Biochemist: The target is a DUF1893 domain-containing protein from Bacteroides.

Target sequence: MYQADSAFMKGAAIADKVIGKGAAALMVLGGFKTVYADIISTPALALLCEAGIETTFAQEVPHIINRDKTGWCPLETACMELNTVEEMYPVIQNFISRIRAK

Starting minibinder: MFKKFKLKLTIEFKNENKSVTLKFEVSEKNLDEFRKILREALKNGKPVIIIFDSDDDDYDDDYEFESVIVLTYLLEVLIKQ

Computed backbone of the complex, before any changes:
């Protein structure tokens, strides 16, 4: 079910280099119509496609990997078992609050 | 885990009569300035295109994290308008 009234970026396009599940959730909440990625993770792509967003990319990867290449990106991990953008938004906000702390 | 970041961004804003392009390099040091510039730019119309770019060729969690920070700020500015 689409809710046009709450979409802040309704109809907009966005291009990014790396899109994981967290970024994809924000793009869904923003109401973007078109998304382009250099690299997108499979969970991110699924989320955008389920939302009806036209998505193109150069490369799809199973998950976004952390800088040290020892595992997944922490944000990808935090969103892994979540199914709705409504569940994901508080988790994303918590991650961001650590940057704003104090 | 913190938190020096730089993200180059281009946003095109449009209304019936004109378009305006904002180009800005967002970092942890200028988020308040970024918010002010976004609020001013929104007077020229709605965002229609956003492009994130980086000088860094690494495709890792730091890059996605930068995008998520900027997207969160955009959403906050748009909600509170």
């Amino acid at each position: 079910m689409y809710q046009a009234d709450s979409a802040f970026m309704k109809g907009a396009a966005i291009a990014d280099k790396v899109i994981g599940k967290g970024a994809a959730a924000l793009m869904v909440l923003g109401g973007f119509k078109t998304v382009y990625a250099d690299i997108i993770s499979t969970p991110a792509l699924a989320l955008l496609c389920e939302a009806g967003i036209e998505t193109t990319f150069a490369q799809e990867v199973p998950h976004i990997i952390n800088r040290d290449k020892t595992g997944w990106c922490p944000l990808e991990t935090a969103c892994m078992e979540l199914n709705t953008v409504e569940e994901m938004y508080p988790v994303i906000q918590n991650f961001i609050s650590r940057i704003r702390a104090k | 885990m913190f938190k020096k970041f730089k993200l180059k961004l281009t946003i095109e804003f449009k209304n019936e009569n004109k378009s305006v392009t904002l180009k800005f390099e967002v970092s942890e040091k200028n988020l308040d300035e970024f918010r002010k510039i976004l609020r001013e730019a929104l007077k020229n119309g709605k965002p229609v295109i956003i492009i994130f770019d980086s000088d860094d060729d690494d495709y890792d969690d730091d890059y996605e994290f930068e995008s998520v920070i900027v997207l969160t700020y955009l959403l906050e500015v748009l909600i509170k308008q």

Structural biologist: All structures and binding effects here are computed predictions, not measurements.

Biochemist: In what direction, if any, would p.Ile50Val/p.Ser54Val/p.Asp61Glu/p.Val68Thr in the binder move binding?

Structural biologist: Sharply downward, by prediction. Val50 keeps its backbone hydrogen bonds but loses isoleucine's packing against target Met9, Ile14 and Phe32. The binder shifts, Glu61 finds no steady partner, and Thr68 leaves a hydrophobic patch to hydrogen-bond with the target backbone at Val18 and Gly20. We keep the starting design.

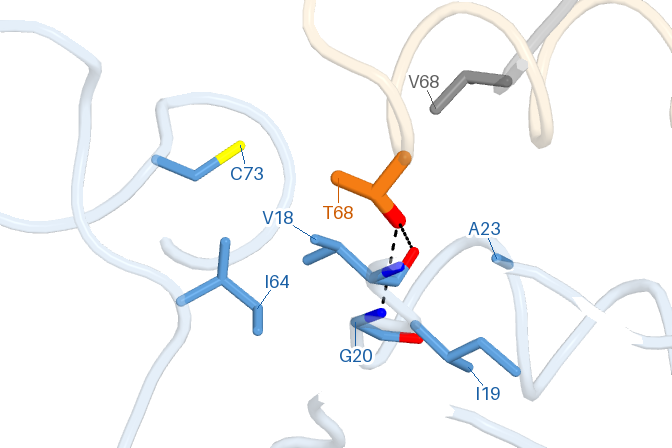
The p.Val68Thr site near target Val18, Gly20 and Ala23, with the old binder laid onto the new pose (old side chain gray, new orange, target residues blue). In every panel, a dashed line is a polar contact in that particular model; some don't hold up in repeat predictions, and the text doesn't count them.

Biochemist: Does p.Asp62Tyr/p.Tyr63Asn/p.Glu64Asp/p.Leu75Val push affinity up or down?

Structural biologist: Neither, the prediction suggests, so it isn't kept. Tyr62 trades a salt bridge with target Arg67 for packing against target Val18 and Ile39. Asn63 only grazes the surface, while Asp64 still bonds to the backbone of target Gly20. Gains and losses may cancel.

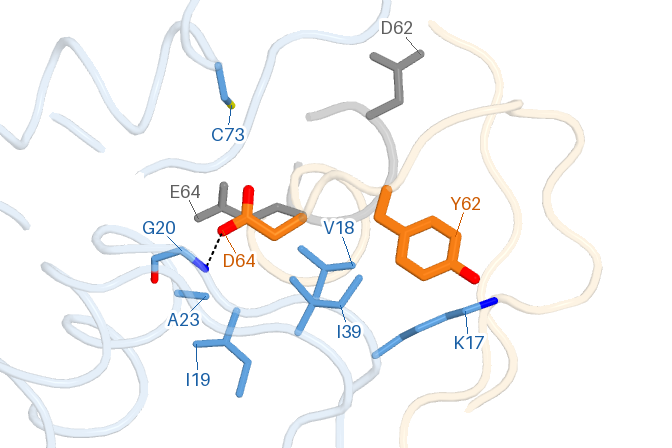
Substitutions p.Glu64Asp/p.Asp62Tyr beside target Val18, Gly20 and Ile39.

Biochemist: Before I order p.Phe2Tyr/p.Ser54His/p.Asp61Asn/p.Tyr73Asp, does it hurt binding?

Structural biologist: Yes, predicted binding suffers badly, and no reliable pose emerges to explain why. Binder Tyr73 originally packs against and hydrogen-bonds to target Arg100, and binder Asp61 bonds to the target backbone at Ile65 and Arg67. Disturbing either might contribute.

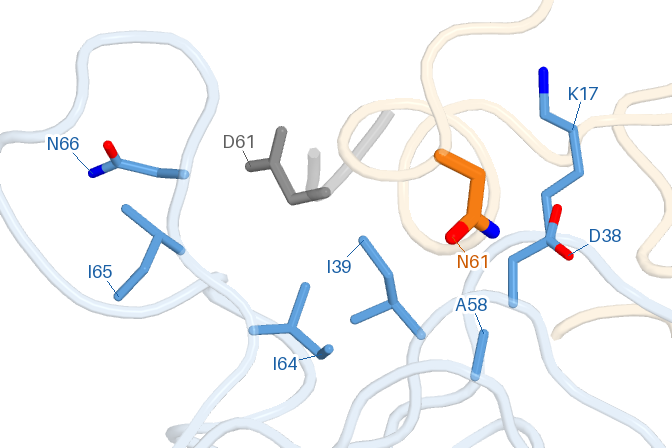
The p.Asp61Asn site near target Ile64, Ile65 and Asn66, with the variant laid onto the earlier pose.

Biochemist: My colleague thinks p.Asp53Glu/p.Ser54Lys/p.Ser67Lys/p.Thr72Ser binds more poorly than the starting design. Is that true?

Structural biologist: Yes, it is predicted to be far worse. Binder Ser67 starts out hydrogen-bonded to target Asp16, and lysine may be too long there despite its complementary charge. With no trustworthy pose, that remains a guess.

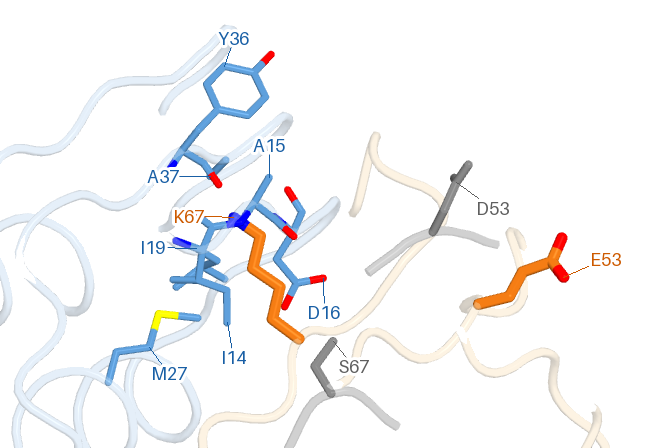
Substitutions p.Ser67Lys/p.Asp53Glu near target Ala15, Asp16 and Ile19, with the variant laid onto the earlier pose.

Biochemist: Would p.Asp61Glu/p.Glu64Phe hurt how the binder sticks?

Structural biologist: No, it is expected to help, and it becomes the best design so far. Binder Glu64 bonds to the target backbone but sits near the like-charged target Glu76. Phe64 instead packs against target Val18, Gly20, Ile64, Cys73 and Leu75, while binder Glu61 retains some of aspartate's contacts. Replacing repulsion with hydrophobic packing plausibly explains the gain, though neither substitution is tested alone.

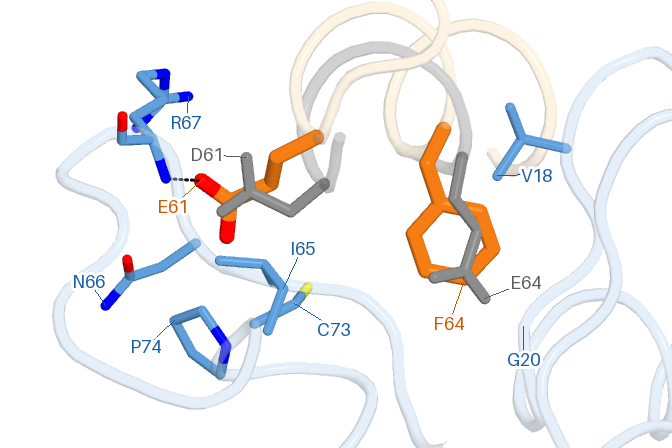
Substitutions p.Glu64Phe/p.Asp61Glu with target Val18, Gly20, Asn66 and Cys73.

Biochemist: On that new background, what's the likely effect of p.Glu28Val/p.Tyr63Ser/p.Ser67Asn/p.Val68Ile?

Structural biologist: A predicted loss in binding. Val28 cannot form glutamate's salt bridge with target Arg100, and little Ser63 gives up tyrosine's hold on target Asp16, Lys17 and Val18. Binder Asn67 and Ile68 keep their predecessors' partners, so the first two substitutions look more suspect.

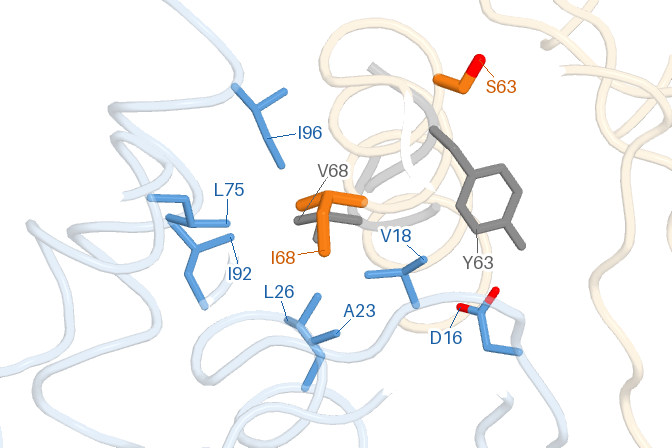
Substitutions p.Val68Ile/p.Tyr63Ser with target Asp16, Val18, Leu75 and Ile96.

Biochemist: Which way, if any, would p.Val48Asn/p.Val68Thr move binding?

Structural biologist: Downward, in the prediction. Asn48 preserves the backbone pairing with target Ala13. Binder Val68 touches target Ala23, Leu75 and Ile96, whereas threonine retains only Leu75. Its hydroxyl probably suits this greasy patch poorly.

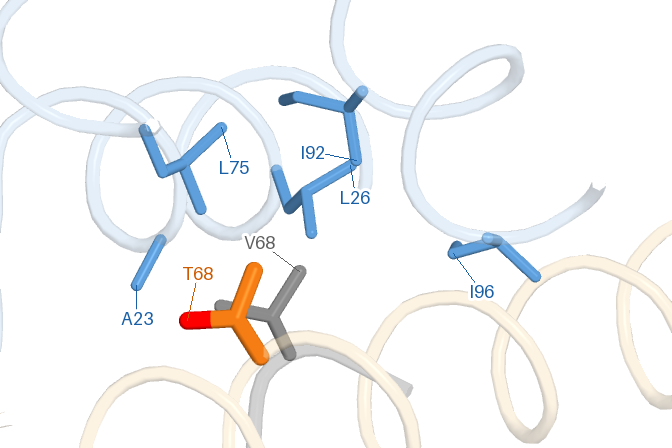
Substitution p.Val68Thr facing target Ala23, Leu75 and Ile96.

Biochemist: I'd welcome your opinion on whether p.Asp62Tyr/p.Tyr63Asn/p.Phe64Asn/p.Val68Thr pushes affinity up or down.

Structural biologist: Far down, as modelled. The pose changes, Asn64 holds none of phenylalanine's contacts, and Asn63 leaves target Asp16, Lys17 and Val18. Tyr62 picks up contacts around target Arg67, but these apparently cannot make up for two neighboring rings.

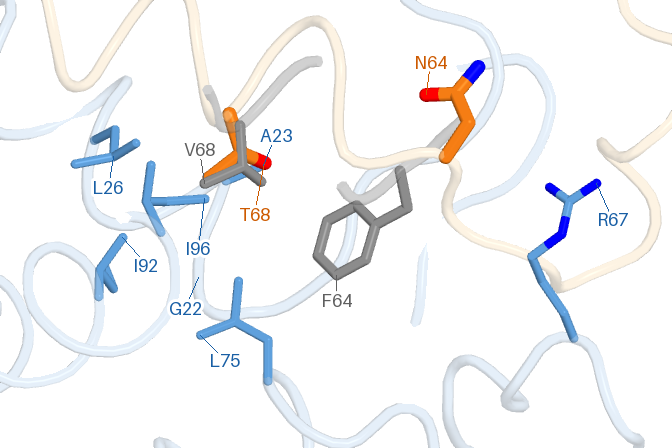
Substitutions p.Phe64Asn/p.Val68Thr with target Ala23, Leu75 and Ile96.

Biochemist: Before p.Phe2His/p.Leu31Ile/p.Phe52Val/p.Ser54Gly goes on the order sheet, does it hurt binding?

Structural biologist: Yes, the computed loss is large. His2 loses contact with target Ile99, and Gly54 lacks serine's hydrogen bond to target Lys17. Val52 keeps phenylalanine's partners, target Ile14, Ala15 and Asp16, so the contacts hardly explain so steep a drop.

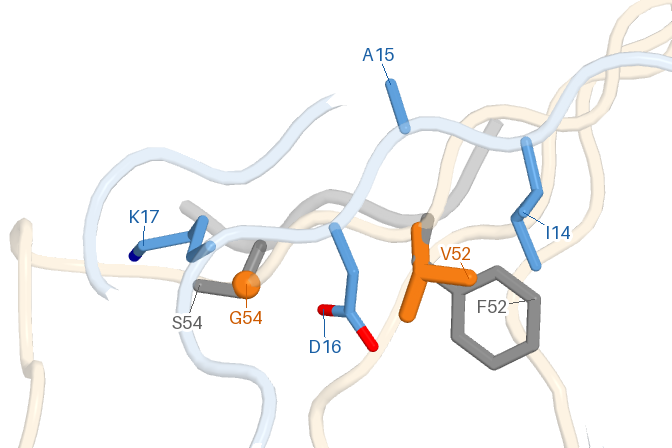
Substitutions p.Phe52Val/p.Ser54Gly along target Ile14 to Lys17.

Biochemist: Does p.Glu28Arg/p.Ile51Thr/p.Glu61Ile/p.Phe64His bind more poorly than the best design so far, as my colleague suspects?

Structural biologist: Yes, the prediction agrees. Arg28 reverses the charge that pairs with target Arg100, and Thr51 only brushes target Ala15. The more polar His64 keeps target Gly20 and Ile64 but loses Val18, Cys73 and Leu75, suggesting that a ring alone is insufficient there.

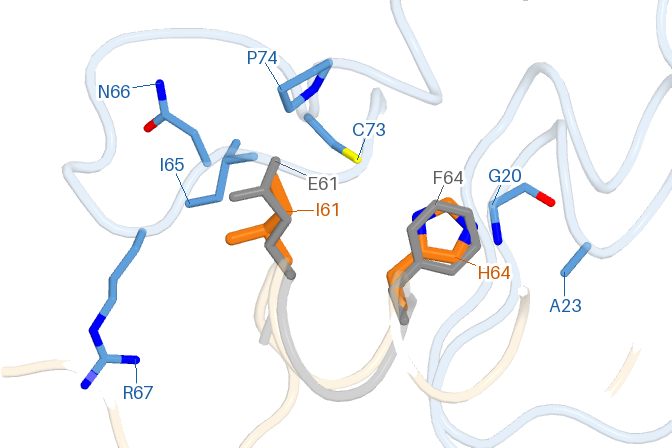
Substitutions p.Phe64His/p.Glu61Ile with target Gly20, Asn66 and Cys73.

Biochemist: Would p.Asp56Leu/p.Leu71Ser weaken the binder's grip?

Structural biologist: Yes, it's predicted to hurt greatly. Binder Leu71 rests against target Ala23, Leu26 and Met27, whereas serine hydrogen-bonds to target Asp16 in a displaced pose. Leu56 also loses a backbone hydrogen bond to target Lys17. One new polar contact probably cannot replace that hydrophobic support.

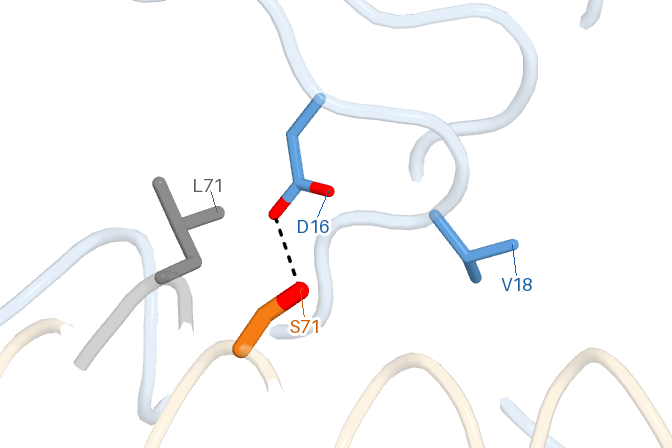
Substitution p.Leu71Ser near target Asp16 and Val18, with the old binder laid onto the new pose.

Biochemist: What should I expect from p.Glu61Ser/p.Ser67Val?

Structural biologist: Weaker predicted binding. Ser61 keeps glutamate's partners and adds a backbone bond to target Ile65. Val67 replaces a hydrogen bond to target Asp16 with a nonpolar contact, possibly an uncomfortable one for a carboxylate. Binder Glu28 also loses its salt bridge.

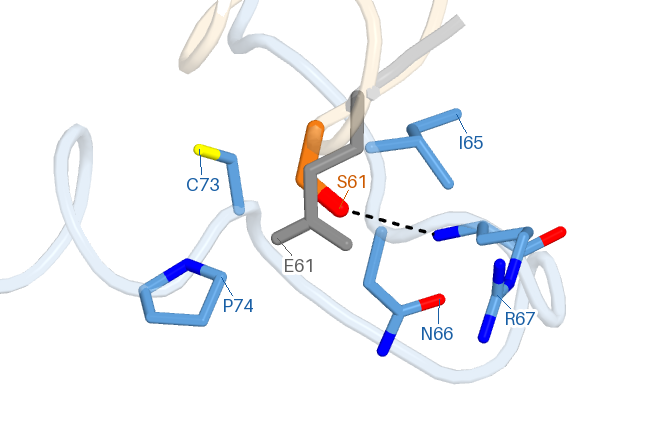
Substitution p.Glu61Ser beside target Ile65, Asn66, Arg67 and Cys73.

Biochemist: In what direction would p.Glu28Tyr/p.Pro47Arg move binding, if at all?

Structural biologist: Steeply downward, as computed. Tyr28 forfeits the salt bridge to target Arg100. Arg47 reaches target Gly11, where proline only skims target Ala12, and binder Tyr59 loses target Lys17 and Asp38. Replacing the strand's proline may unsettle the interface beyond its own site.

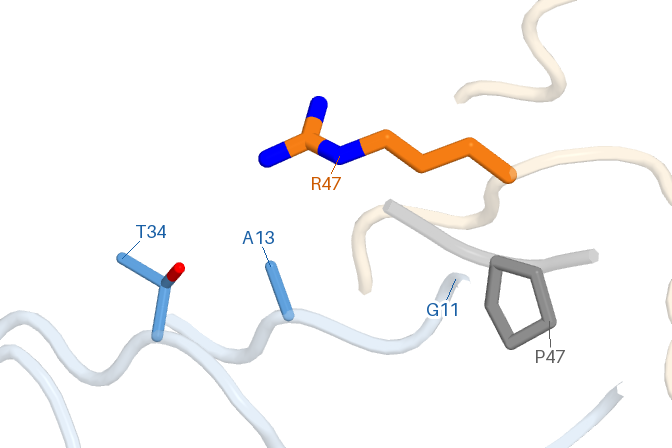
Substitution p.Pro47Arg near target Gly11, Ala13 and Thr34, with the old binder laid onto the new pose.

Biochemist: Would you say p.Ser54Trp/p.Ile69Ser raises or lowers affinity?

Structural biologist: It lowers predicted affinity a great deal. Ser69 swaps packing against target Arg100 for hydrogen bonds. Trp54 lies against target Lys17 and bonds to target Asp16, which binder Tyr63 no longer contacts. The bulky tryptophan may compete with that tyrosine, though either substitution could be responsible.

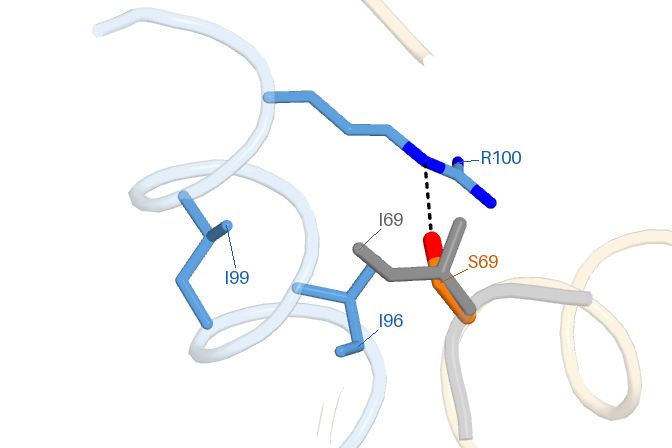
Substitution p.Ile69Ser with target Ile96, Ile99 and Arg100.

Biochemist: If I order p.Asp53Gln/p.Asp58Asn/p.Phe65Leu/p.Leu71Phe, does binding suffer?

Structural biologist: Yes, it is expected to. Binder Gln53 and Asn58 behave like the aspartates, and Leu65 exchanges target Ile99 for target Leu75. Phe71 reaches target Ile14 and Phe32, while binder Ile50 loses that same Ile14. The larger ring may crowd its neighbors.

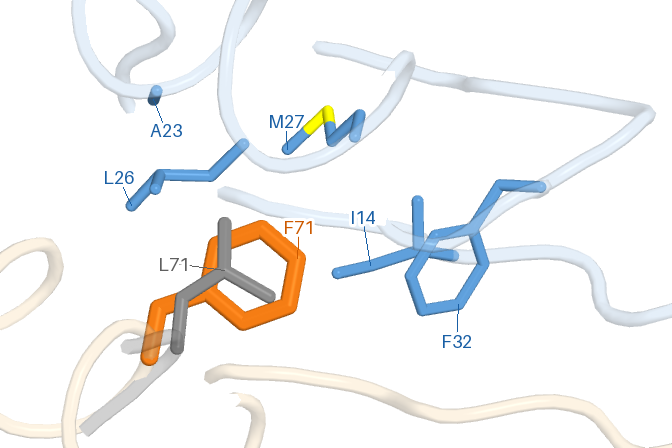
Substitution p.Leu71Phe among target Ile14, Leu26, Met27 and Phe32.

Biochemist: My colleague expects p.Asp62Tyr/p.Phe65Ile/p.Thr72Leu/p.Ile79Lys to bind more poorly than the best design so far. Do you agree?

Structural biologist: No, it is predicted to bind more strongly, and all four substitutions are kept. Binder Thr72 touches only target Ile96, whereas leucine also reaches target Leu26, Tyr89 and Gln93. Binder Ile65 keeps phenylalanine's partners, Tyr62 stays against target Arg67 while binder Asp60 takes over the salt bridge, and Lys79 meets target Phe8. Fuller packing by Leu72 is a plausible cause, but it isn't isolated.

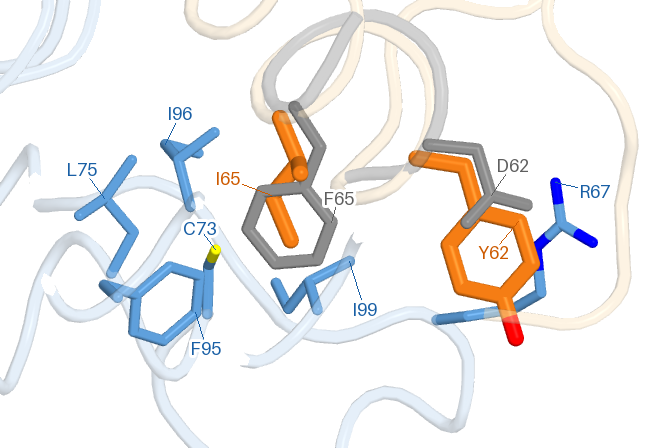
Substitutions p.Phe65Ile/p.Asp62Tyr with target Arg67, Cys73, Phe95 and Ile99.

Biochemist: Which design is best overall?

Structural biologist: The one from that step, carrying p.Asp61Glu/p.Asp62Tyr/p.Glu64Phe/p.Phe65Ile/p.Thr72Leu/p.Ile79Lys. Its predicted binding is far better than the starting design's, with a confidently modelled interface.

Final sequence: MFKKFKLKLTIEFKNENKSVTLKFEVSEKNLDEFRKILREALKNGKPVIIIFDSDDDDYDEYYFIESVIVLLYLLEVLKKQ

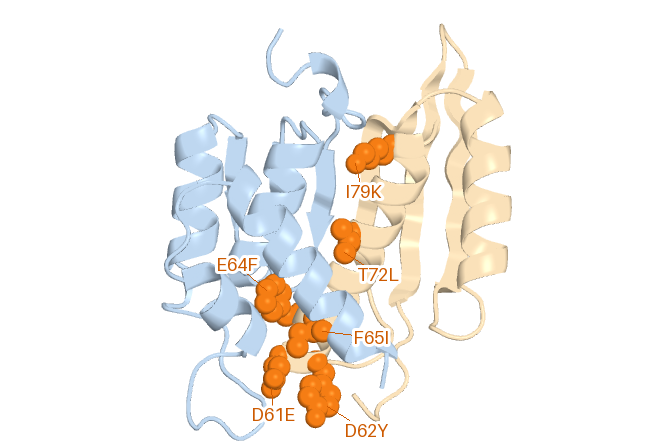
The whole final complex, target pale blue and binder pale orange, with side chains that differ from the start as orange spheres.

Biochemist: What does this target want from a binder?

Structural biologist: The predictions favor a strand paired with target Ala13 and Ala15, with binder Ile50 and Phe52 covering target Ile14, alongside a helix with a hydrophobic face. On that binder helix they favor phenylalanine at 64 and aliphatic side chains at 68, 69, 71 and 72, with isoleucine acceptable at 65. Around this core, they favor binder Tyr59, Tyr63 and small polar Ser54 and Ser67 near target Asp16 to Val18, plus acidic partners for target Arg67 and Arg100.

They disfavor designs with polar replacements for binder Phe64, Val68, Ile69 or Leu71, extra bulk at 54, 67 or 71, or arginine in place of Pro47. Since every step combines substitutions, each single-position preference remains an inference.